The target was the protein archease: MKGFEFFDVTADAGFWAYGHDLEEVFENAALAMFEVMTDTSLVEAAEERRVEITSEDRVSLLYDWLDELLFIHDTEFILFSKFKVKIDEKDDGLHLTGTAMGEEIKEGHERRDEVKAVTFHMMEILDEDGLIKARVILDL

The starting binder was a nanobody, numbered sequentially along its chain: QLQLVESGGGLVQAGGSLRLSCTASGSARRMGWFRQGPGKEREFVAYIIVAFDYTYYADSVKGRFTISRDNAKNTLYLQMNSLKSEDTAVYYCAAKYRTRIIKRVWGKGTRVTVSS

The two are predicted to dock like this:
Amino acid sequence: MKGFEFFDVTADAGFWAYGHDLEEVFENAALAMFEVMTDTSLVEAAEERRVEITSEDRVSLLYDWLDELLFIHDTEFILFSKFKVKIDEKDDGLHLTGTAMGEEIKEGHERRDEVKAVTFHMMEILDEDGLIKARVILDL
Amino acid sequence: QLQLVESGGGLVQAGGSLRLSCTASGSARRMGWFRQGPGKEREFVAYIIVAFDYTYYADSVKGRFTISRDNAKNTLYLQMNSLKSEDTAVYYCAAKYRTRIIKRVWGKGTRVTVSS
Repeated sequence: MKGFEFFDVTADAGFWAYGHDLEEVFENAALAMFEVMTDTSLVEAAEERRVEITSEDRVSLLYDWLDELLFIHDTEFILFSKFKVKIDEKDDGLHLTGTAMGEEIKEGHERRDEVKAVTFHMMEILDEDGLIKARVILDL
Repeated sequence: QLQLVESGGGLVQAGGSLRLSCTASGSARRMGWFRQGPGKEREFVAYIIVAFDYTYYADSVKGRFTISRDNAKNTLYLQMNSLKSEDTAVYYCAAKYRTRIIKRVWGKGTRVTVSS
């Protein structure tokens, strides 16, 4: 089973990302976002970018994770295809340490849609029967 | 450290308008407004991506609220029109601050009360 599923949203992109823990959900959500923009199977995991984030709760952390990856993509012209996430609960909130691996945009990459923004719209994380899922809507 | 100071809250009748301000002590990449109504969790209201001057809104405020920014003054605004009792909340300015660790910084909040 894919770690994510797209659903129809007029003029935007929406997906559910799945995982057995929160880290897996965050990794699959990142992959889904880049699948909107390209065929990630054609993006080599050659270069690494590290991300450290502190947020108040799980939904805010998911937003910040995806938003930071989009920011790096927009400013460094890199596409990502592999992600690793570690999330720790601390006294001052949730702490994420993550890596994203990919390569600079080149002619061999498929050009699909441009993501303008990650949104808080309908963003939700649910725990159901040992499966965690997150809904994300991207503004295209 | 980035600091955010909100102002402009108050008591207003339904259908009225208020303009909230948030002055930042430095530059921020993403800025926005959240609110927390009585007995409710904090919820998103509006956001601006400074680099693109791109804005987006919660469905409940689209068409009534306008977010804007004065870059020269590092000030974020929220123009709130056609206010409803459901808009009663403490409104918080928030900004993403990037150093070694990315985090969201919050203001102290400004109270908006919409009376019918």

All structures and binding changes described here were computational predictions, not measurements.

## Round 1: Position 49

Binder isoleucine 49, which only grazed target Lys116 and Ala117, was changed to arginine. The swap was predicted to be tolerated but brought no advantage, so the starting design remained the baseline. Arg49 lay against target Leu70, formed a salt bridge with Asp74 and hydrogen-bonded to the Lys116 backbone. These gains may have been offset at binder Tyr54, which lost its contact with target Ala117 and its hydrogen bond to Asp139.

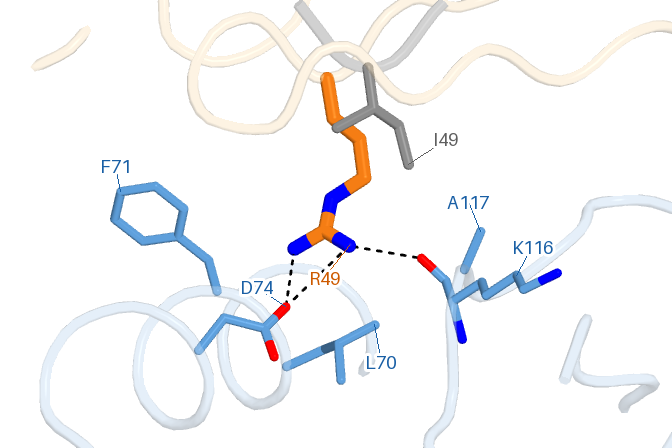
Isoleucine 49 (gray) to arginine (orange), with target Leu70, Asp74, Lys116 and Ala117 in blue. These views use one predicted model apiece and draw its polar contacts as dashes; the text goes by what most predictions agree on, which may be fewer bonds.

## Round 2: Positions 29 and 100

The binder received two swaps, arginine 29 to tyrosine and arginine 100 to aspartate. Arg29 had formed a salt bridge with target Glu68 and rested against Phe71, while Arg100 had paired with target Glu52.

The combination was expected to enhance affinity and became the baseline. Tyr29 kept the Phe71 contact, and Asp100 scarcely reached Glu52. Elsewhere, binder Tyr47 and Tyr56 gained contacts with target Phe120. Aromatic packing may have outweighed the lost salt bridges, although neither swap was tested alone.

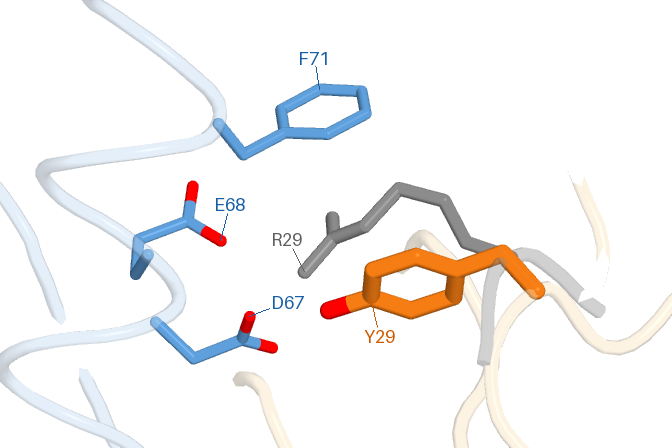
Arginine 29 to tyrosine, with target Asp67, Glu68 and Phe71.

## Round 3: Positions 30, 96, 98 and 100

This round changed binder arginine 30 to leucine, lysine 96 to tyrosine, arginine 98 to asparagine and aspartate 100 to arginine. Arg30 had paired with target Asp67, Lys96 with Asp64 and Asp67, and Arg98 with Glu68, while Asp100 made little contact.

The set was predicted to be severely damaging and was discarded. No reliable binding arrangement emerged, plausibly because three positive charges had been withdrawn from an acidic target helix.

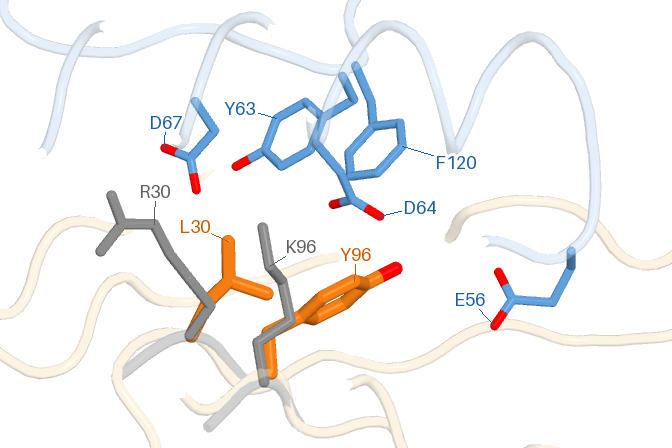
Lysine 96 to tyrosine and arginine 30 to leucine, overlaid on the baseline pose with target Asp64 and Asp67.

## Round 4: Positions 47 and 56

Binder tyrosine 47 was changed to arginine and tyrosine 56 to tryptophan. Both had contacted target Tyr63 and Phe120, with Tyr56 hydrogen-bonding to Tyr63 and the Phe120 backbone.

Affinity was expected to fall sharply, and the baseline stood. The variant could not be placed with confidence. A charge may have suited this aromatic patch poorly, or the larger tryptophan may have failed to reproduce tyrosine's hydrogen bonds.

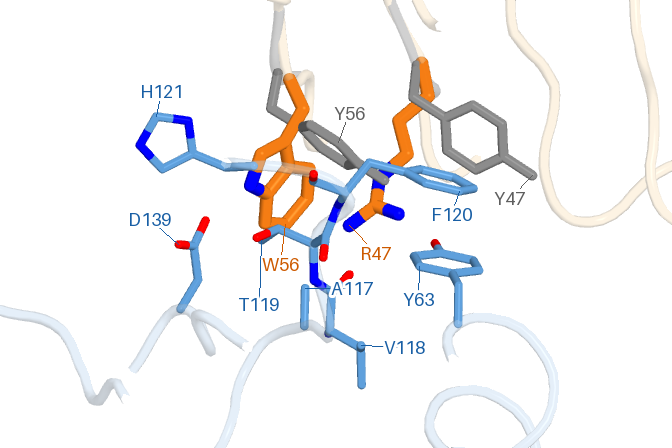
Tyrosine 56 to tryptophan and tyrosine 47 to arginine, overlaid on the baseline pose with target Tyr63, Thr119 and Phe120.

## Round 5: Positions 29 and 104

The next binder swaps were tyrosine 29 to phenylalanine and arginine 104 to lysine. Tyr29 had rested on target Phe71, and Arg104 had bridged target Glu56 and Asp64.

Although chemically conservative, the pair was predicted to be highly damaging and was dropped. Its binding geometry was uncertain. Lysine's single amino group may have spanned two carboxylates less readily than arginine's broad guanidinium, but the lost tyrosine hydroxyl could also have mattered.

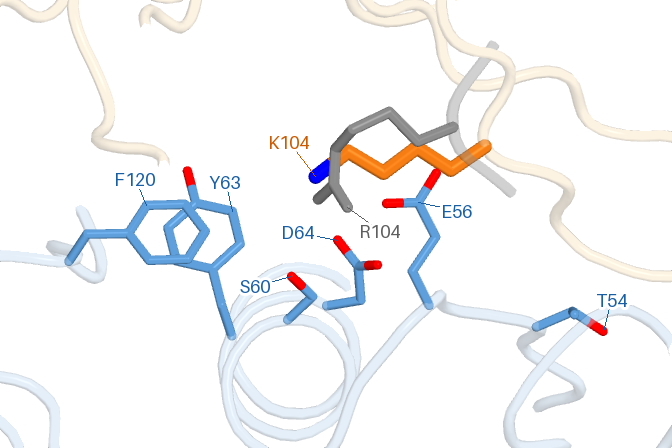
Arginine 104 to lysine, with target Glu56, Ser60 and Asp64.

## Round 6: Positions 30 and 101

Binder arginine 30, the partner of target Asp67, was changed to tyrosine, and isoleucine 101, which lay against target Glu52 and Ile53, to glutamate.

These swaps were expected to reduce affinity greatly and were not kept. No dependable complex was obtained. Repulsion between the new glutamate and target Glu52 was one possible cause, and loss of the Asp67 salt bridge another.

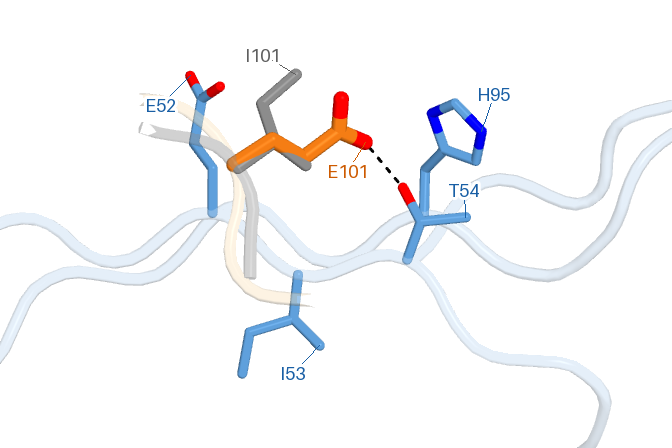
Isoleucine 101 to glutamate, with target Glu52, Ile53 and His95.

## Round 7: Positions 56, 96, 100 and 101

This variant changed binder tyrosine 56 to phenylalanine, lysine 96 to tyrosine, aspartate 100 to asparagine and isoleucine 101 to histidine. Tyr56 had hydrogen-bonded to target Tyr63 and Phe120, Lys96 had paired with target Asp64 and Asp67, and the other two lay by target Glu52.

The prediction was again one of severe damage, leaving the baseline unchanged. New contacts could not be assigned, but the lost hydroxyl, positive charge and aliphatic packing could each have contributed.

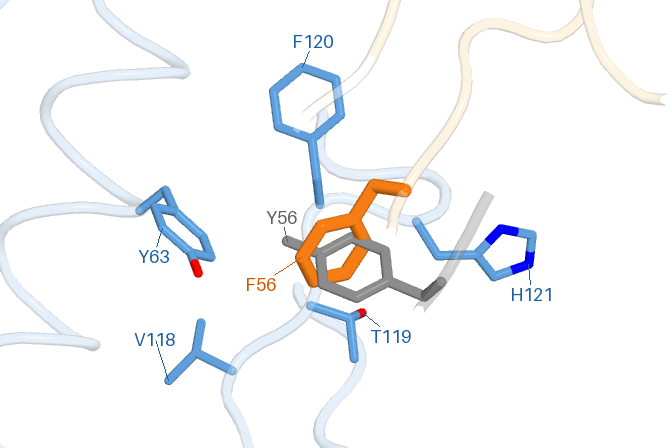
Tyrosine 56 to phenylalanine, with target Tyr63, Thr119 and Phe120.

## Round 8: Positions 98 and 104

Binder arginine 98 was changed to tyrosine and arginine 104 to methionine. The former had engaged target Glu68 and Phe71, the latter Glu56 and Asp64.

A large reduction in affinity was expected, and the variant was set aside. It adopted no trustworthy pose. Neither replacement could form salt bridges, which suggested, as in round 3, that this acidic surface needed positive partners.

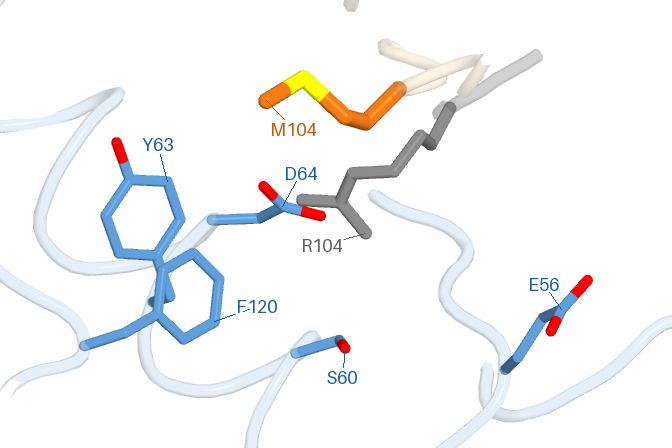
Arginine 104 to methionine, with target Glu56, Tyr63 and Asp64.

## Round 9: Position 102

Binder isoleucine 102 was changed to tryptophan. Its backbone had hydrogen-bonded to those of target Glu52 and Thr54, and it had nestled against Ile53 and Glu68.

Predicted to be damaging, the swap was not retained. Trp102 kept only the Glu68 contact, while binder Ile101 lost target Ile53 and binder Tyr56 lost its packing against target Phe120. The bulky indole probably disturbed the strand pairing that the smaller, beta-branched isoleucine had supported.

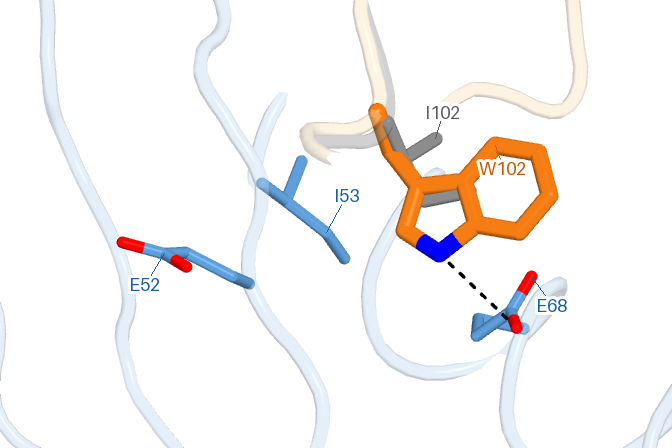
Isoleucine 102 to tryptophan, with target Glu52, Ile53 and Glu68.

## Round 10: Position 52

Binder phenylalanine 52, which leaned on target Lys116 in the baseline, was changed to asparagine. This was predicted to be advantageous and was carried forward.

Asn52 had no consistent target partner. Binder Tyr29 gained a hydrogen bond to target Glu68, binder Asp59 met target His121, and binder Tyr56 exchanged its contacts with target Phe120 for a hydrogen bond to the Val118 backbone. Removing the ring may have let the interface resettle, although no direct contact explained the gain.

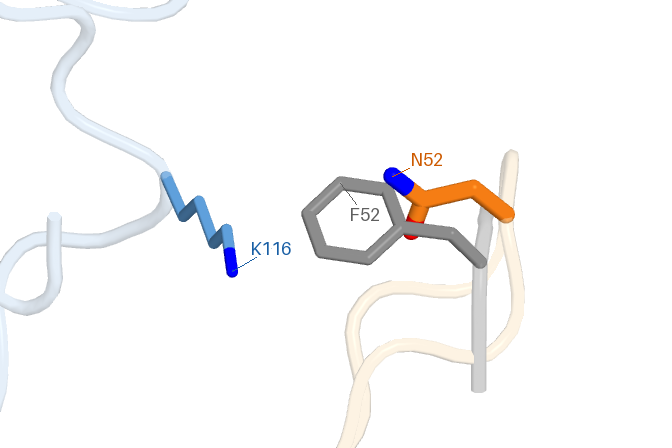
Phenylalanine 52 to asparagine, with target Lys116.

## Round 11: Positions 49 and 103

The binder swaps were isoleucine 49 to arginine and lysine 103 to arginine. Ile49 had only brushed target Lys116 and Ala117, as Lys103 had target Thr54.

Together they were expected to reduce affinity, so the baseline held. Arg49 again bonded to target Asp74 and the Lys116 backbone, while Arg103 remained peripheral. These contacts did not account for the decline.

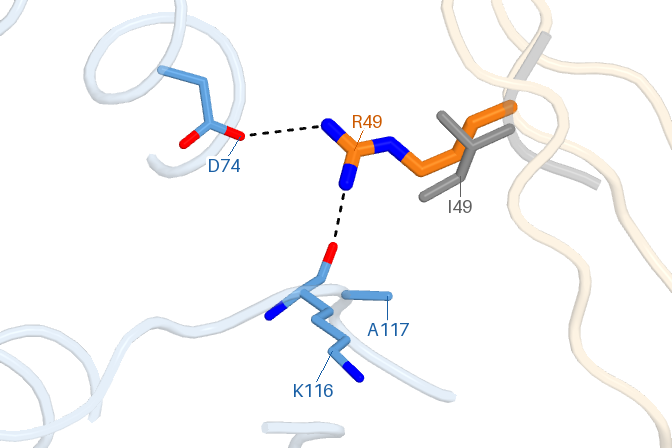
Isoleucine 49 to arginine, with target Asp74, Lys116 and Ala117.

## Round 12: Positions 29, 30, 96 and 104

This round changed binder tyrosine 29 to histidine, arginine 30 to isoleucine, lysine 96 to tyrosine and arginine 104 to lysine. Tyr29 had contacted target Glu68 and Phe71, and the others had supplied salt bridges to Glu56, Asp64 and Asp67.

The variant was predicted to be strongly damaging and was abandoned. Its placement was unresolved. Removing both positive partners of target Asp67, as in round 3, was a plausible cause.

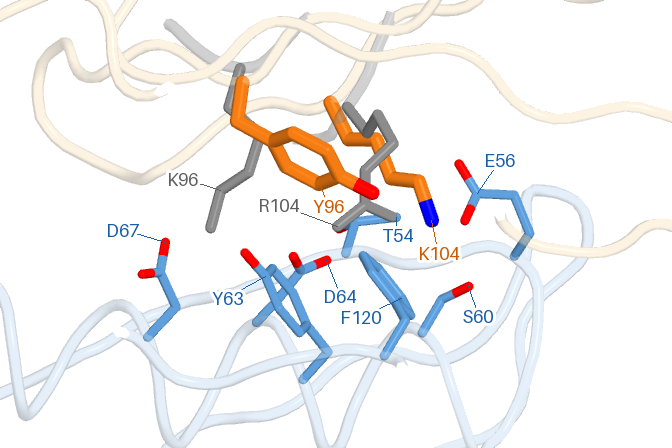
Arginine 104 to lysine and lysine 96 to tyrosine, overlaid on the baseline pose with target Glu56, Asp64 and Asp67.

## Round 13: Position 103

Binder lysine 103, in marginal contact with target Thr54, was changed to arginine on its own. Expected affinity was essentially unchanged, and the swap was not adopted. Arg103 likewise only skimmed Thr54, so exchanging one positive side chain for another probably altered little.

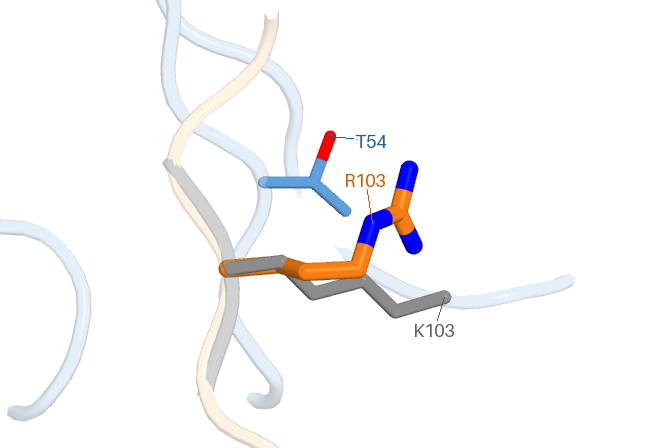
Lysine 103 to arginine, with target Thr54.

## Round 14: Position 49

Binder isoleucine 49, still at the fringe of target Lys116 and Ala117, was changed to arginine alone. On this baseline the swap was predicted to be damaging and was rejected.

Arg49 bonded to target Asp74 and the Lys116 backbone, but lacked the Leu70 packing seen in round 1. Together with round 13, this implicated Arg49 in the decline of round 11. Its polar bonds may not have repaid the cost of removing water from a charged group.

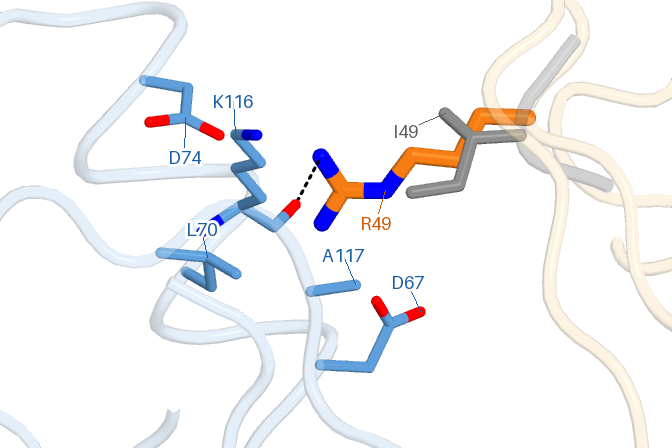
Isoleucine 49 to arginine, with target Leu70, Asp74 and Lys116.

## Round 15: Positions 30, 99, 100 and 103

Binder arginine 30 was changed to asparagine, threonine 99 to glycine, aspartate 100 to proline and lysine 103 to arginine. Arg30 had paired with target Asp67, whereas the others had little or no target contact.

The set was expected to enhance affinity and became the baseline. Asn30 hydrogen-bonded to Asp67, and the other three positions stayed peripheral. Binder Lys96 switched a salt bridge from target Asp64 to Glu68, which lost its hydrogen bond from binder Tyr29. Binder Ile49 and Tyr56 gained packing against target Ala117 and Phe120, respectively. Glycine and proline may have favored a useful turn, but no single swap could be credited.

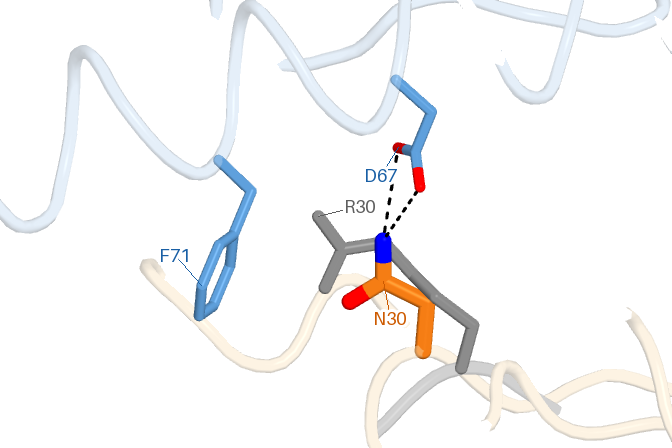
Arginine 30 to asparagine, with target Asp67 and Phe71.

## Round 16: Positions 49 and 98

Binder isoleucine 49, resting on target Ala117, was changed to tryptophan, and arginine 98, which engaged target Glu68 and Phe71, to phenylalanine.

Severe damage was predicted, and neither swap was kept. Trp49 retained Ala117 and hydrogen-bonded to target Asp67, but Phe98 lost the salt bridge and hardly reached Phe71. Binder Tyr47 and Tyr56 also lost contacts. The missing charge, crowding by the indole, or both may have been responsible.

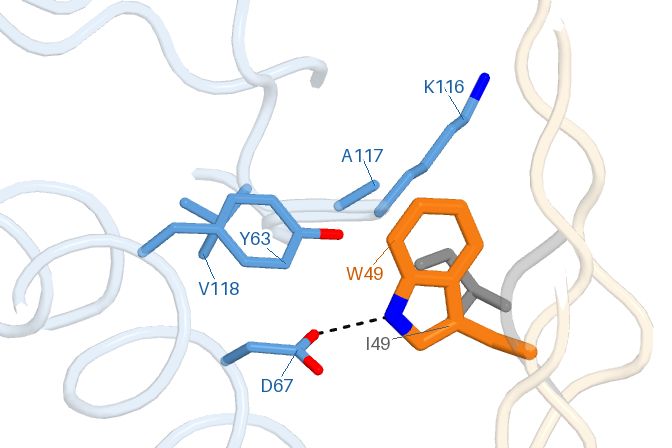
Isoleucine 49 to tryptophan, with target Tyr63, Asp67 and Ala117.

## Round 17: Positions 30, 54, 102 and 103

The binder swaps were asparagine 30 to arginine, tyrosine 54 to lysine, isoleucine 102 to arginine and arginine 103 to serine. Asn30 had bonded to target Asp67, and Tyr54 had covered target Lys116, Ala117 and Asp139. Ile102 had paired with the target strand at Glu52 and Thr54, which Arg103 merely grazed.

The combination was expected to reduce affinity drastically, and the baseline stood. No credible pose was found. Because Arg30 had served in earlier baselines and position 103 was peripheral, the charges replacing Tyr54 and Ile102 were the likelier causes.

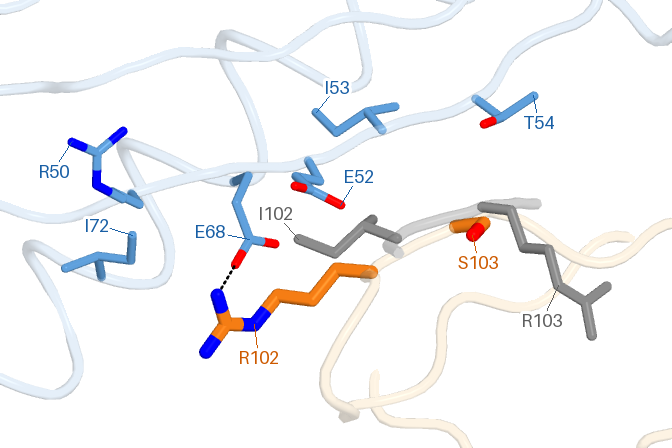
Isoleucine 102 to arginine and arginine 103 to serine, with target Glu52, Ile53, Thr54 and Glu68.

## The resulting design

The best design came from round 15 and was predicted to bind far better than the start. It carried the new residues Tyr29, Asn30, Asn52, Gly99, Pro100 and Arg103.

Its sequence was: QLQLVESGGGLVQAGGSLRLSCTASGSAYNMGWFRQGPGKEREFVAYIIVANDYTYYADSVKGRFTISRDNAKNTLYLQMNSLKSEDTAVYYCAAKYRGPIIRRVWGKGTRVTVSS

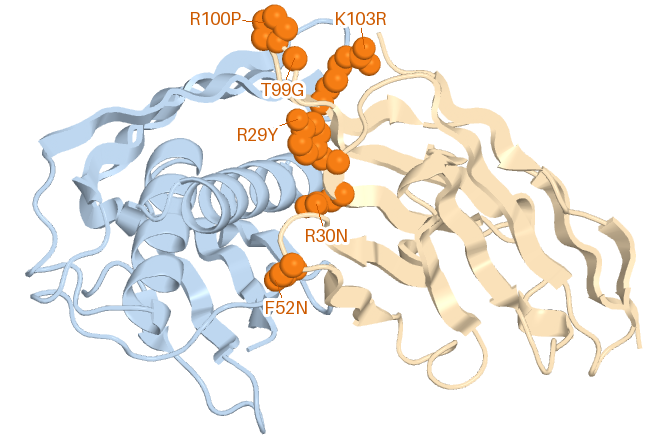
The final complex, with archease in pale blue, the nanobody in pale orange and side chains that differ from the start as orange spheres.

The predictions favored positive side chains at binder Lys96, Arg98 and Arg104, facing target Glu56, Asp64, Asp67 and Glu68. They also favored aromatic residues at binder Tyr47, Tyr54 and Tyr56, the latter two supplying hydrogen bonds, across target Tyr63, Ala117, Phe120 and Asp139. Every variant that altered either group fared much worse, although each carried several swaps. Binder Phe34 and Phe44 against target Phe120, and binder Trp106 against target Glu56, were never varied.

Along the target strand from Glu52 to Thr54, the preference was for aliphatic residues at binder positions 101 and 102, with backbone pairing intact. Elsewhere on the binder, the predictions favored asparagine over phenylalanine at 52 and, within combined swaps, tyrosine at 29, asparagine at 30 and glycine and proline at 99 and 100. They argued against tryptophan at 102, against stripping positive charge from positions 96, 98 and 104, and against enlarging Ile49, where added polar contacts never improved predicted affinity.